A glutamate in one helix of the target, an Hpt domain-containing protein from Alphaproteobacteria, is where the starting nanobody's N-terminus, CDR1 and CDR3 all meet. Around it lie more acidic side chains, mixed with leucines and isoleucines. Nothing here is measured: every structure and every effect on binding is computed.

The target sequence is: MEVRANMQVSLDSAKYKLVEEHLARLKDEFRKNLDERILKIETCWIAAKDPELAENALAVVIHEVHRLAGTAASFGFHAIGEEAAQLDARLQSALQQSFSWSMFEEFDSKIEYLLDLLEAELP

The starting nanobody, numbered sequentially along its chain, is: QVQLQESGGGLVQAGGSLRLSCAAAGRTRFLQAMGWFRQAPGKEREFVGTMDLIDGSTYYADSVKGRFIISRDNAKNTVYLQMNSLKPEDTAVYYCAASFNPVLTERSVSYWGQGTQVTVSS

Here is the predicted structure of the unmutated complex.
């Protein structure tokens, strides 16, 4: 009984350590190109405010937000995943409507917050 | 987002000196260049000078070379423009500019300041 209990505690501890190591590797993988992703989102969001560049630049931002919404939680970044998912849903909804400059202002604080969350995860 | 705030503009006699400051705040981590442009009334905005934020090297327009000096205070994320031997033709609104590109051109600027007026009286 005591030997079985000590073995079960030892197996649970080893299992927990393997999960922690796997999660750490996933987080490192997510961080590998994080600076490039942050810069891409920021530069394209700036460009999206220029009517001449807006269509292509906005498409890049939407794509990157959508990718974060789909993947960040799997890498262990739940706050990023939640914010990206909410923002993705709002952006998809807004694309199906007539668009105005006031829409960019509404999203600006949300994009900046997402960028702040991402920057906080840089090494 | 990066916010740029210029200060130090004003009225000065020809031959005098003035020092402009540009404080950068926000997501400054990825900036590679900061510098200065100016726009005189009725003219297009023109390049004045730039600093590479990685190695500290500077480059100037021919019209100001030898008279203007760019320096920085990394502790405050602040770039300075020391303007010496000022001439009436230096009269302009001076704009701080920041870029994610090490080569600072009007096209590569990501963030502009609001501008500060410099007036050089003869």
């Amino acid at each position: 009984m005591e030997v079985r209990a000590n073995m079960q505690v030892s197996l649970d501890s080893a299992k927990y350590k393997l999960v922690e190591e796997h999660l750490a590797r996933l987080k490192d993988e997510f961080r590998k190109n994080l600076d490039e992703r942050i810069l891409k989102i920021e530069t394209c969001w700036i460009a999206a405010k220029d009517p001449e560049l807006a269509e292509n630049a906005l498409a890049v931002v939407i794509h990157e937000v959508h990718r974060l919404a789909g993947t960040a939680a799997s890498f262990g970044f739940h706050a990023i995943g939640e914010e990206a998912a909410q923002l993705d849903a709002r952006l998809q909804s807004a694309l199906q409507q007539s668009f105005s400059w006031s829409m960019f202002e509404e999203f600006d604080s949300k994009i900046e917050y997402l960028l702040d969350l991402l920057e906080a995860e840089l090494p | 987002q990066v916010q740029l705030q210029e200060s130090g503009g004003g009225l000065v006699q020809a031959g005098g000196s003035l020092r402009l400051s540009c404080a950068a705040a926000g997501r400054t981590r990825f900036l590679q260049a900061m510098g200065w442009f100016r726009q005189a009334p009725g003219k297009e905005r023109e390049f004045v000078g730039t600093m590479d934020l990685i190695d500290g090297s500077t480059y100037y327009a021919d019209s100001v070379k030898g008279r203007f000096i760019i320096s920085r205070d990394n502790a405050k994320n602040t770039v300075y423009l020391q303007m010496n031997s000022l001439k009436p033709e230096d009269t302009a609104v001076y704009y701080c500019a920041a870029s994610f590109n090490p080569v600072l051109t009007e096209r590569s600027v990501s963030y502009w300041g609001q501008g500060t007026q410099v007036t050089v009286s003869s």

That glutamate is the target's E42. From the binder's CDR1, R27 forms salt bridges with it and with E112, D116 and E119, while R29 rests against the target's L122 and F30 covers its D35, I38 and L39. From CDR3, F100 lies across the target's L39, E42 and T43, and Y111 hydrogen-bonds to E42 while leaning on I46. Each step mutates the best design so far and is compared with it.

Suppose you can afford only variants that improve binding: does D52N, in CDR2, qualify? It does; predicted binding goes up. The mutation removes a negative charge while keeping nearly the same shape. Neither side chain holds a steady contact with the target, so contacts do not explain the gain, though less negative charge may suit so acidic a partner. D52N is carried forward.

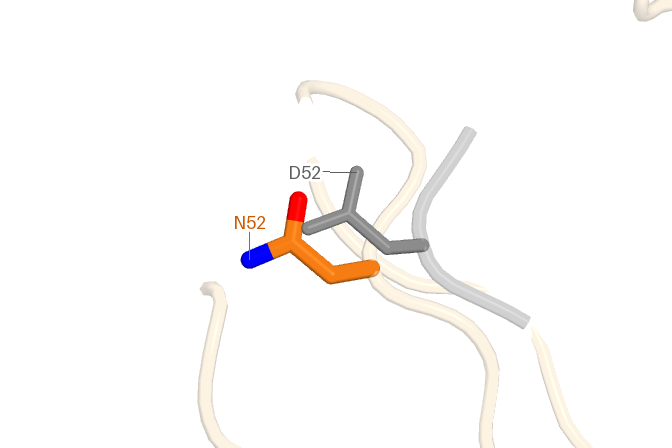
The binder's D52N is shown with the old side chain gray and the new one orange; target residues, blue in these close-ups, are too distant to appear here. Dashes in these pictures mark polar contacts in a single prediction; a bond that most other predictions lack is treated as absent in the text.

Is F30Y, in CDR1, harmful or helpful? Helpful, according to the prediction. Phenylalanine lies against the target's D35, I38, L39 and, at this stage, L122. Tyrosine gives up L122, keeps the others and adds a hydrogen bond to D35. Nearby, the binder's R29 gains a salt bridge to D35, while R27 loses its packing against E42 and its hydrogen bond to the E112 backbone. A ring with a polar tip plausibly suits a patch that is part greasy and part acidic. F30Y is kept.

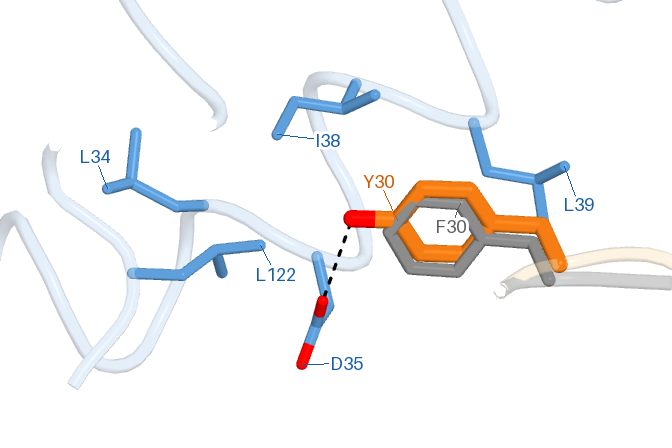
The binder's F30Y is shown beside the target's L34, D35, I38, L39 and L122.

If you meet L53W in a panel of designs, do you expect it to make the binder stick better? No, modelled binding stays roughly where it was. Neither leucine nor the larger tryptophan engages the target steadily from this CDR2 position, so the extra surface seems to go unused. L53 stays.

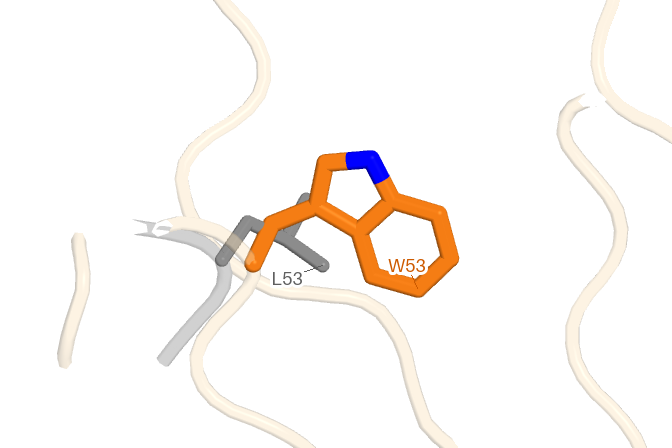
The binder's L53W is shown, with no target residue near enough to draw.

Can you say whether I54S, D55S and S110A together raise binding? They don't; predicted binding is flat. The binder's CDR2 positions 54 and 55 have no lasting contact before or after, and position 110 in CDR3 only grazes the target's I46 as either serine or alanine. An aspartate disappears here without a gain, so shedding negative charge is no general recipe. The set is dropped.

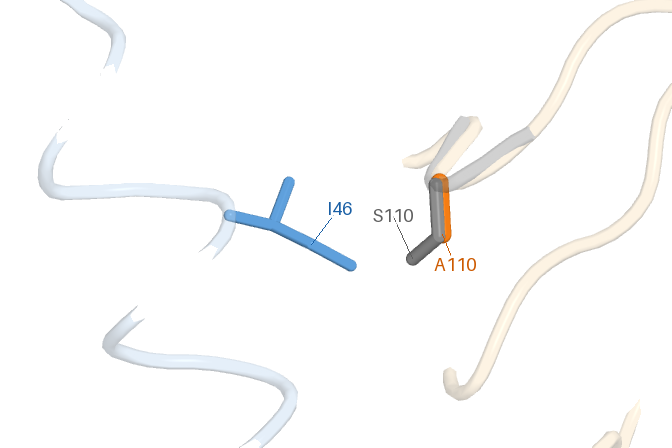
The binder's S110A is shown beside the target's I46.

Could Y30K weaken the interaction with the target? Yes, it is predicted to weaken it greatly. Lysine turns the hydrogen bond with the target's D35 into a salt bridge and still touches L39, but loses the ring's packing against D35 and I38. The salt bridge to the target's E119 also passes from the binder's R27 to R29, which leaves L122. A complementary charge apparently cannot make up for the lost fit. Tyrosine stays.

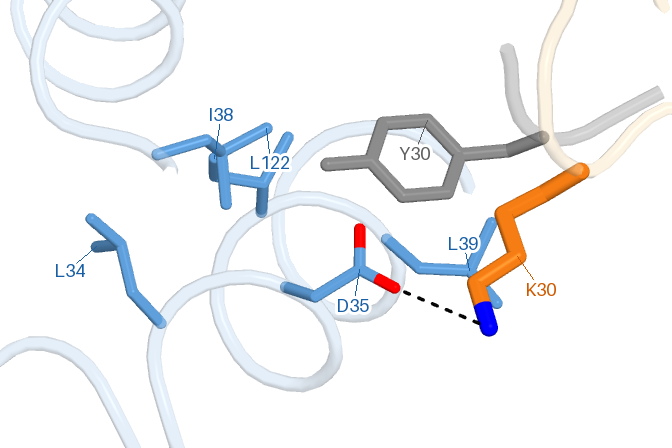
The binder's Y30K is shown with the target's L34, D35, I38, L39 and L122.

On a budget reserved for improvements, does the combination of R27K, Y30F and F100W earn a place? It doesn't; computed binding falls steeply. The variant has no reliable docked arrangement, so its new contacts cannot be read. Each swap looks conservative, but lysine lacks the broad guanidinium group that R27 offers the target's acids, phenylalanine cannot hydrogen-bond to D35, and tryptophan needs more room over L39 and T43. Any of these could contribute, and none is kept.

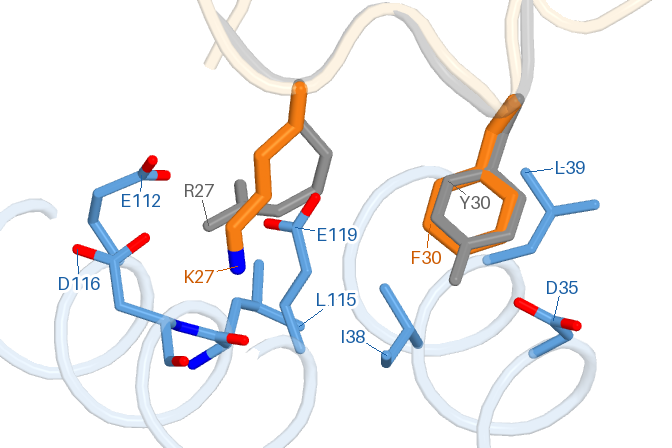
Y30F and R27K are laid onto the earlier design's pose, among the target's D35, I38, L39, E112, L115, D116 and E119.

Are R27S, R29Y and F100Y, taken together, harmful or helpful? Very harmful, the prediction suggests. The binder can no longer be placed on the target with confidence. It gives up the arginines that pair with the target's D35, E42, E112, D116 and E119, and adds a hydroxyl to the ring lying over L39. Lost charge pairing is a reasonable suspect, but this step cannot divide the blame. The best design so far is unchanged.

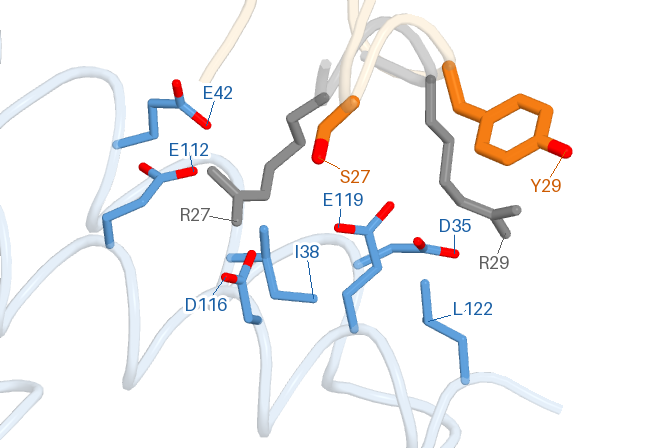
R27S and R29Y are laid onto the earlier design's pose, near the target's D35, I38, E42, E112, D116, E119 and L122.

What is your view of S99T: does it make the binder stick better? No, binding is expected to stay about the same. Although this CDR3 residue is next to the binder's F100, it makes no stable contact with the target, with or without threonine's extra methyl group. Serine remains.

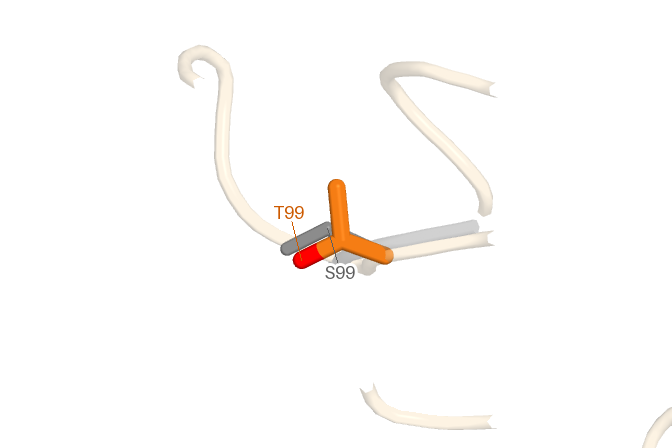
The binder's S99T is shown, with no target residue within drawing range.

Would you say that R27H, Y30K and F100Y together raise binding? They don't; they lower predicted binding sharply, and no trustworthy pose emerges. Histidine is shorter than arginine and mostly uncharged, so it is probably a poor partner for the acids around the binder's position 27. However, Y30K is already very costly alone, so this step says little about either companion. All three are discarded.

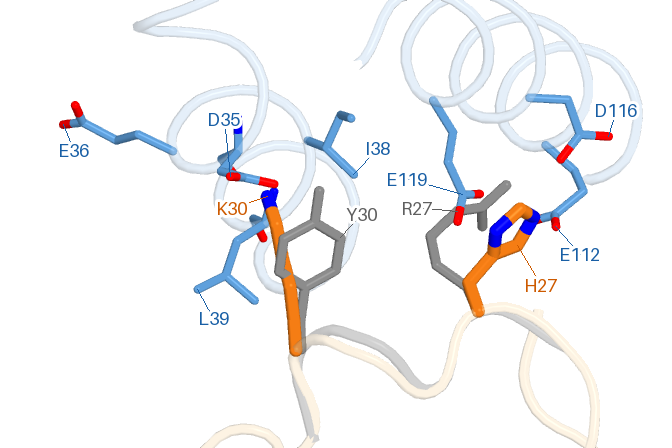
R27H and Y30K are laid onto the earlier design's pose, with the target's D35, E36, I38, L39, E112, D116 and E119.

Could I54S on its own weaken the interaction? Unlikely; modelled binding stays similar. A greasy CDR2 side chain becomes a small polar one, and neither keeps in touch with the target. This agrees with the flat result when I54S comes with D55S and S110A. Isoleucine is retained.

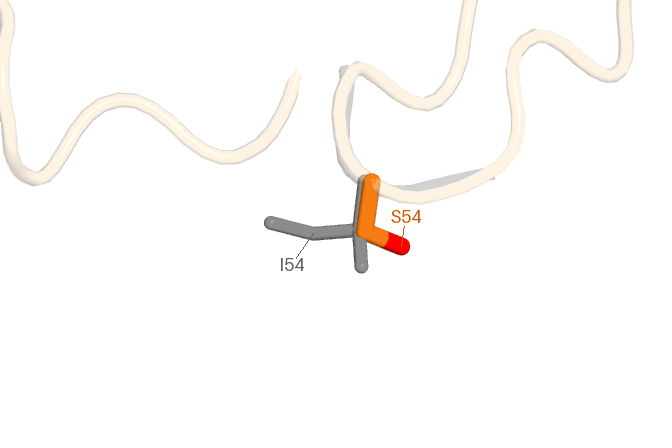
The binder's I54S is shown, with no target residue close enough to include.

If only stronger binders are worth paying for, does Y30N qualify? It doesn't; predicted binding goes down. Asparagine keeps a hydrogen bond to the target's D35 and contact with L39, but no longer nestles against D35 and I38. The binder's R27 also trades its salt bridge with E119 for simple packing. As with lysine, a polar link to D35 seems insufficient when I38 is left uncovered. The mutation is set aside.

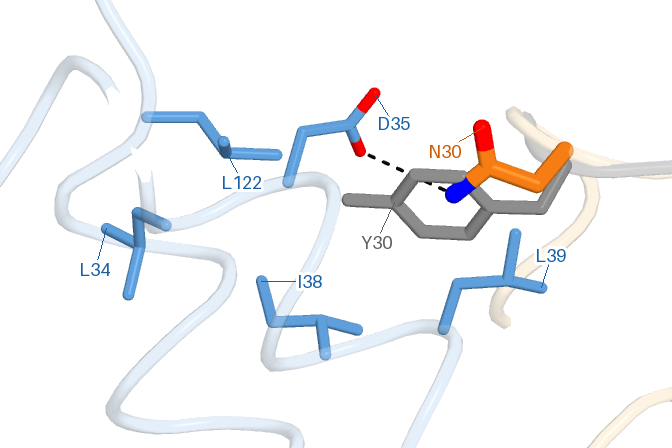
The binder's Y30N is shown among the target's L34, D35, I38, L39 and L122.

Is R29S, in CDR1, harmful or helpful? Harmful, and by a wide margin in the prediction. Arginine here forms a salt bridge with the target's D35 and rests against L122, whereas the serine variant finds no convincing pose. Serine has neither the charge nor the reach, which probably accounts for the loss. Because the mutation comes alone, it shows that the binder's R29 matters in its own right. Arginine stays.

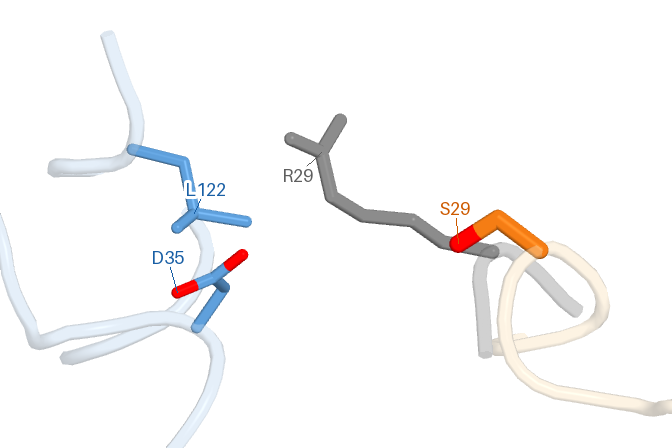
The binder's R29S is shown beside the target's D35 and L122.

A colleague asks about R27Q, Y30S and F100D: does this set make the binder stick better? No, it makes computed binding much worse, and the binder's placement becomes uncertain. Glutamine removes the charge facing the target's acidic cluster, serine removes the ring covering I38 and L39, and aspartate puts a negative charge where phenylalanine lay against E42. Each looks unfavorable, but their effects cannot be separated. None goes forward.

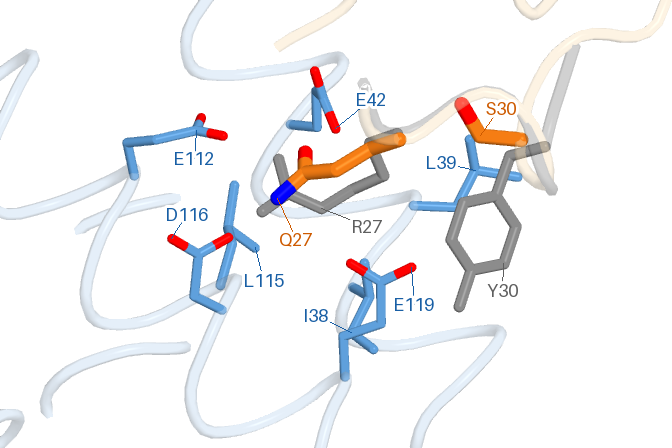
R27Q and Y30S are laid onto the earlier design's pose, beside the target's I38, L39, E42, E112, L115, D116 and E119.

Can you tell whether Y30R, R107K and S110A together raise binding? They do, in the prediction. Arginine at position 30 preserves tyrosine's packing against the target's D35, I38 and L39, and forms salt bridges with D35 and E119. The binder's R27 now only rests against E119 instead of pairing with it. In CDR3, position 107 has no steady contact either way, and position 110 still just brushes the target's I46.

The contacts suggest that arginine supplies both charge and coverage of I38, a combination lysine misses. That remains an inference, since Y30R is not tested alone. All three mutations enter the best design so far.

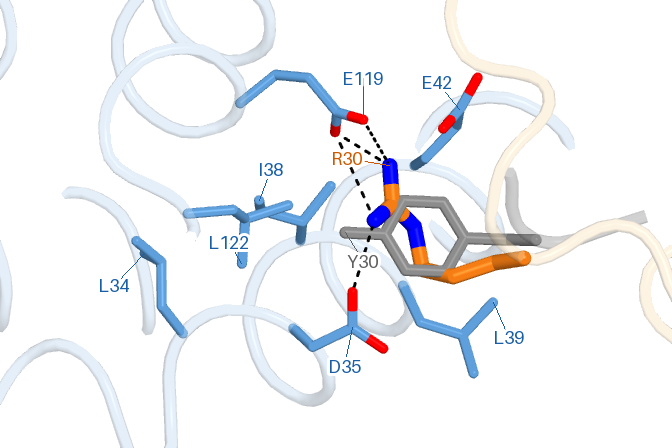
The binder's Y30R is shown with the target's L34, D35, I38, L39, E42, E119 and L122.

Could Y111F, in CDR3, weaken the interaction? Yes, it is expected to weaken it severely. Tyrosine hydrogen-bonds to the target's E42 and leans on I46, while the phenylalanine variant cannot be docked with any confidence. Only a hydroxyl is removed, which suggests that the bond to E42 helps anchor the binder. Y111 is retained.

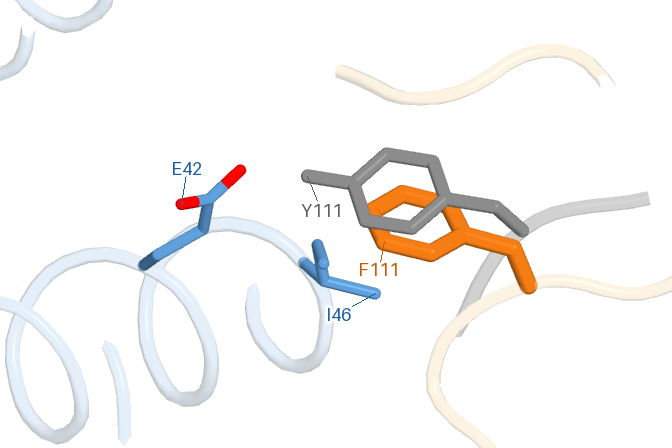
The binder's Y111F is shown beside the target's E42 and I46.

The best design overall therefore differs from the start by F30R (by way of tyrosine), D52N, R107K and S110A. It is predicted to bind far better than the starting nanobody, and its interface is modelled with confidence.

Its sequence is: QVQLQESGGGLVQAGGSLRLSCAAAGRTRRLQAMGWFRQAPGKEREFVGTMNLIDGSTYYADSVKGRFIISRDNAKNTVYLQMNSLKPEDTAVYYCAASFNPVLTEKSVAYWGQGTQVTVSS

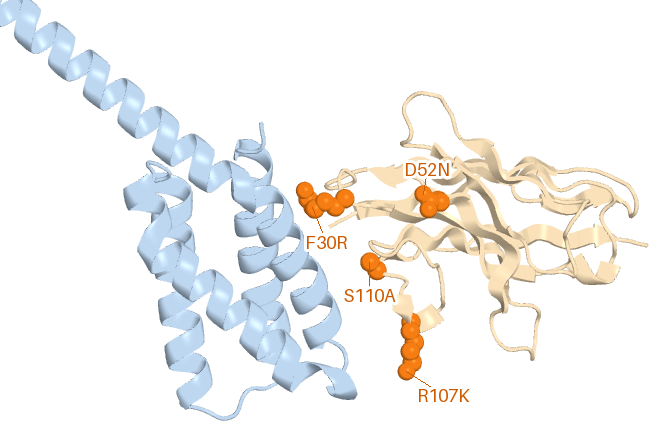
The whole final complex is shown with the target pale blue, the binder pale orange and the side chains that differ from the start as orange spheres.

What, then, does this target want? The predictions favor a CDR1 of long, positively charged side chains that also cover hydrophobic surface. The binder's R27 pairs with the target's E42, E112 and D116 and lies against L115, R29 pairs with D35 and rests on L122, and R30 links D35 to E119 while covering I38 and L39. Tyrosine also serves at position 30, whereas lysine and asparagine, which lose I38, are disfavored.

In CDR3, the predictions favor keeping F100 over the target's L39, E42 and T43, and Y111 with its hydroxyl on E42. The case for the binder's R27 and F100 is less direct, because they change only alongside other mutations. Away from the contacts, asparagine is preferred to aspartate at position 52, while the mutations tried at 53, 54, 55 and 99 make little difference. Above all, the predictions warn against cutting R29 back to serine, removing the hydroxyl of Y111, or gaining a charge at position 30 at the cost of its packing.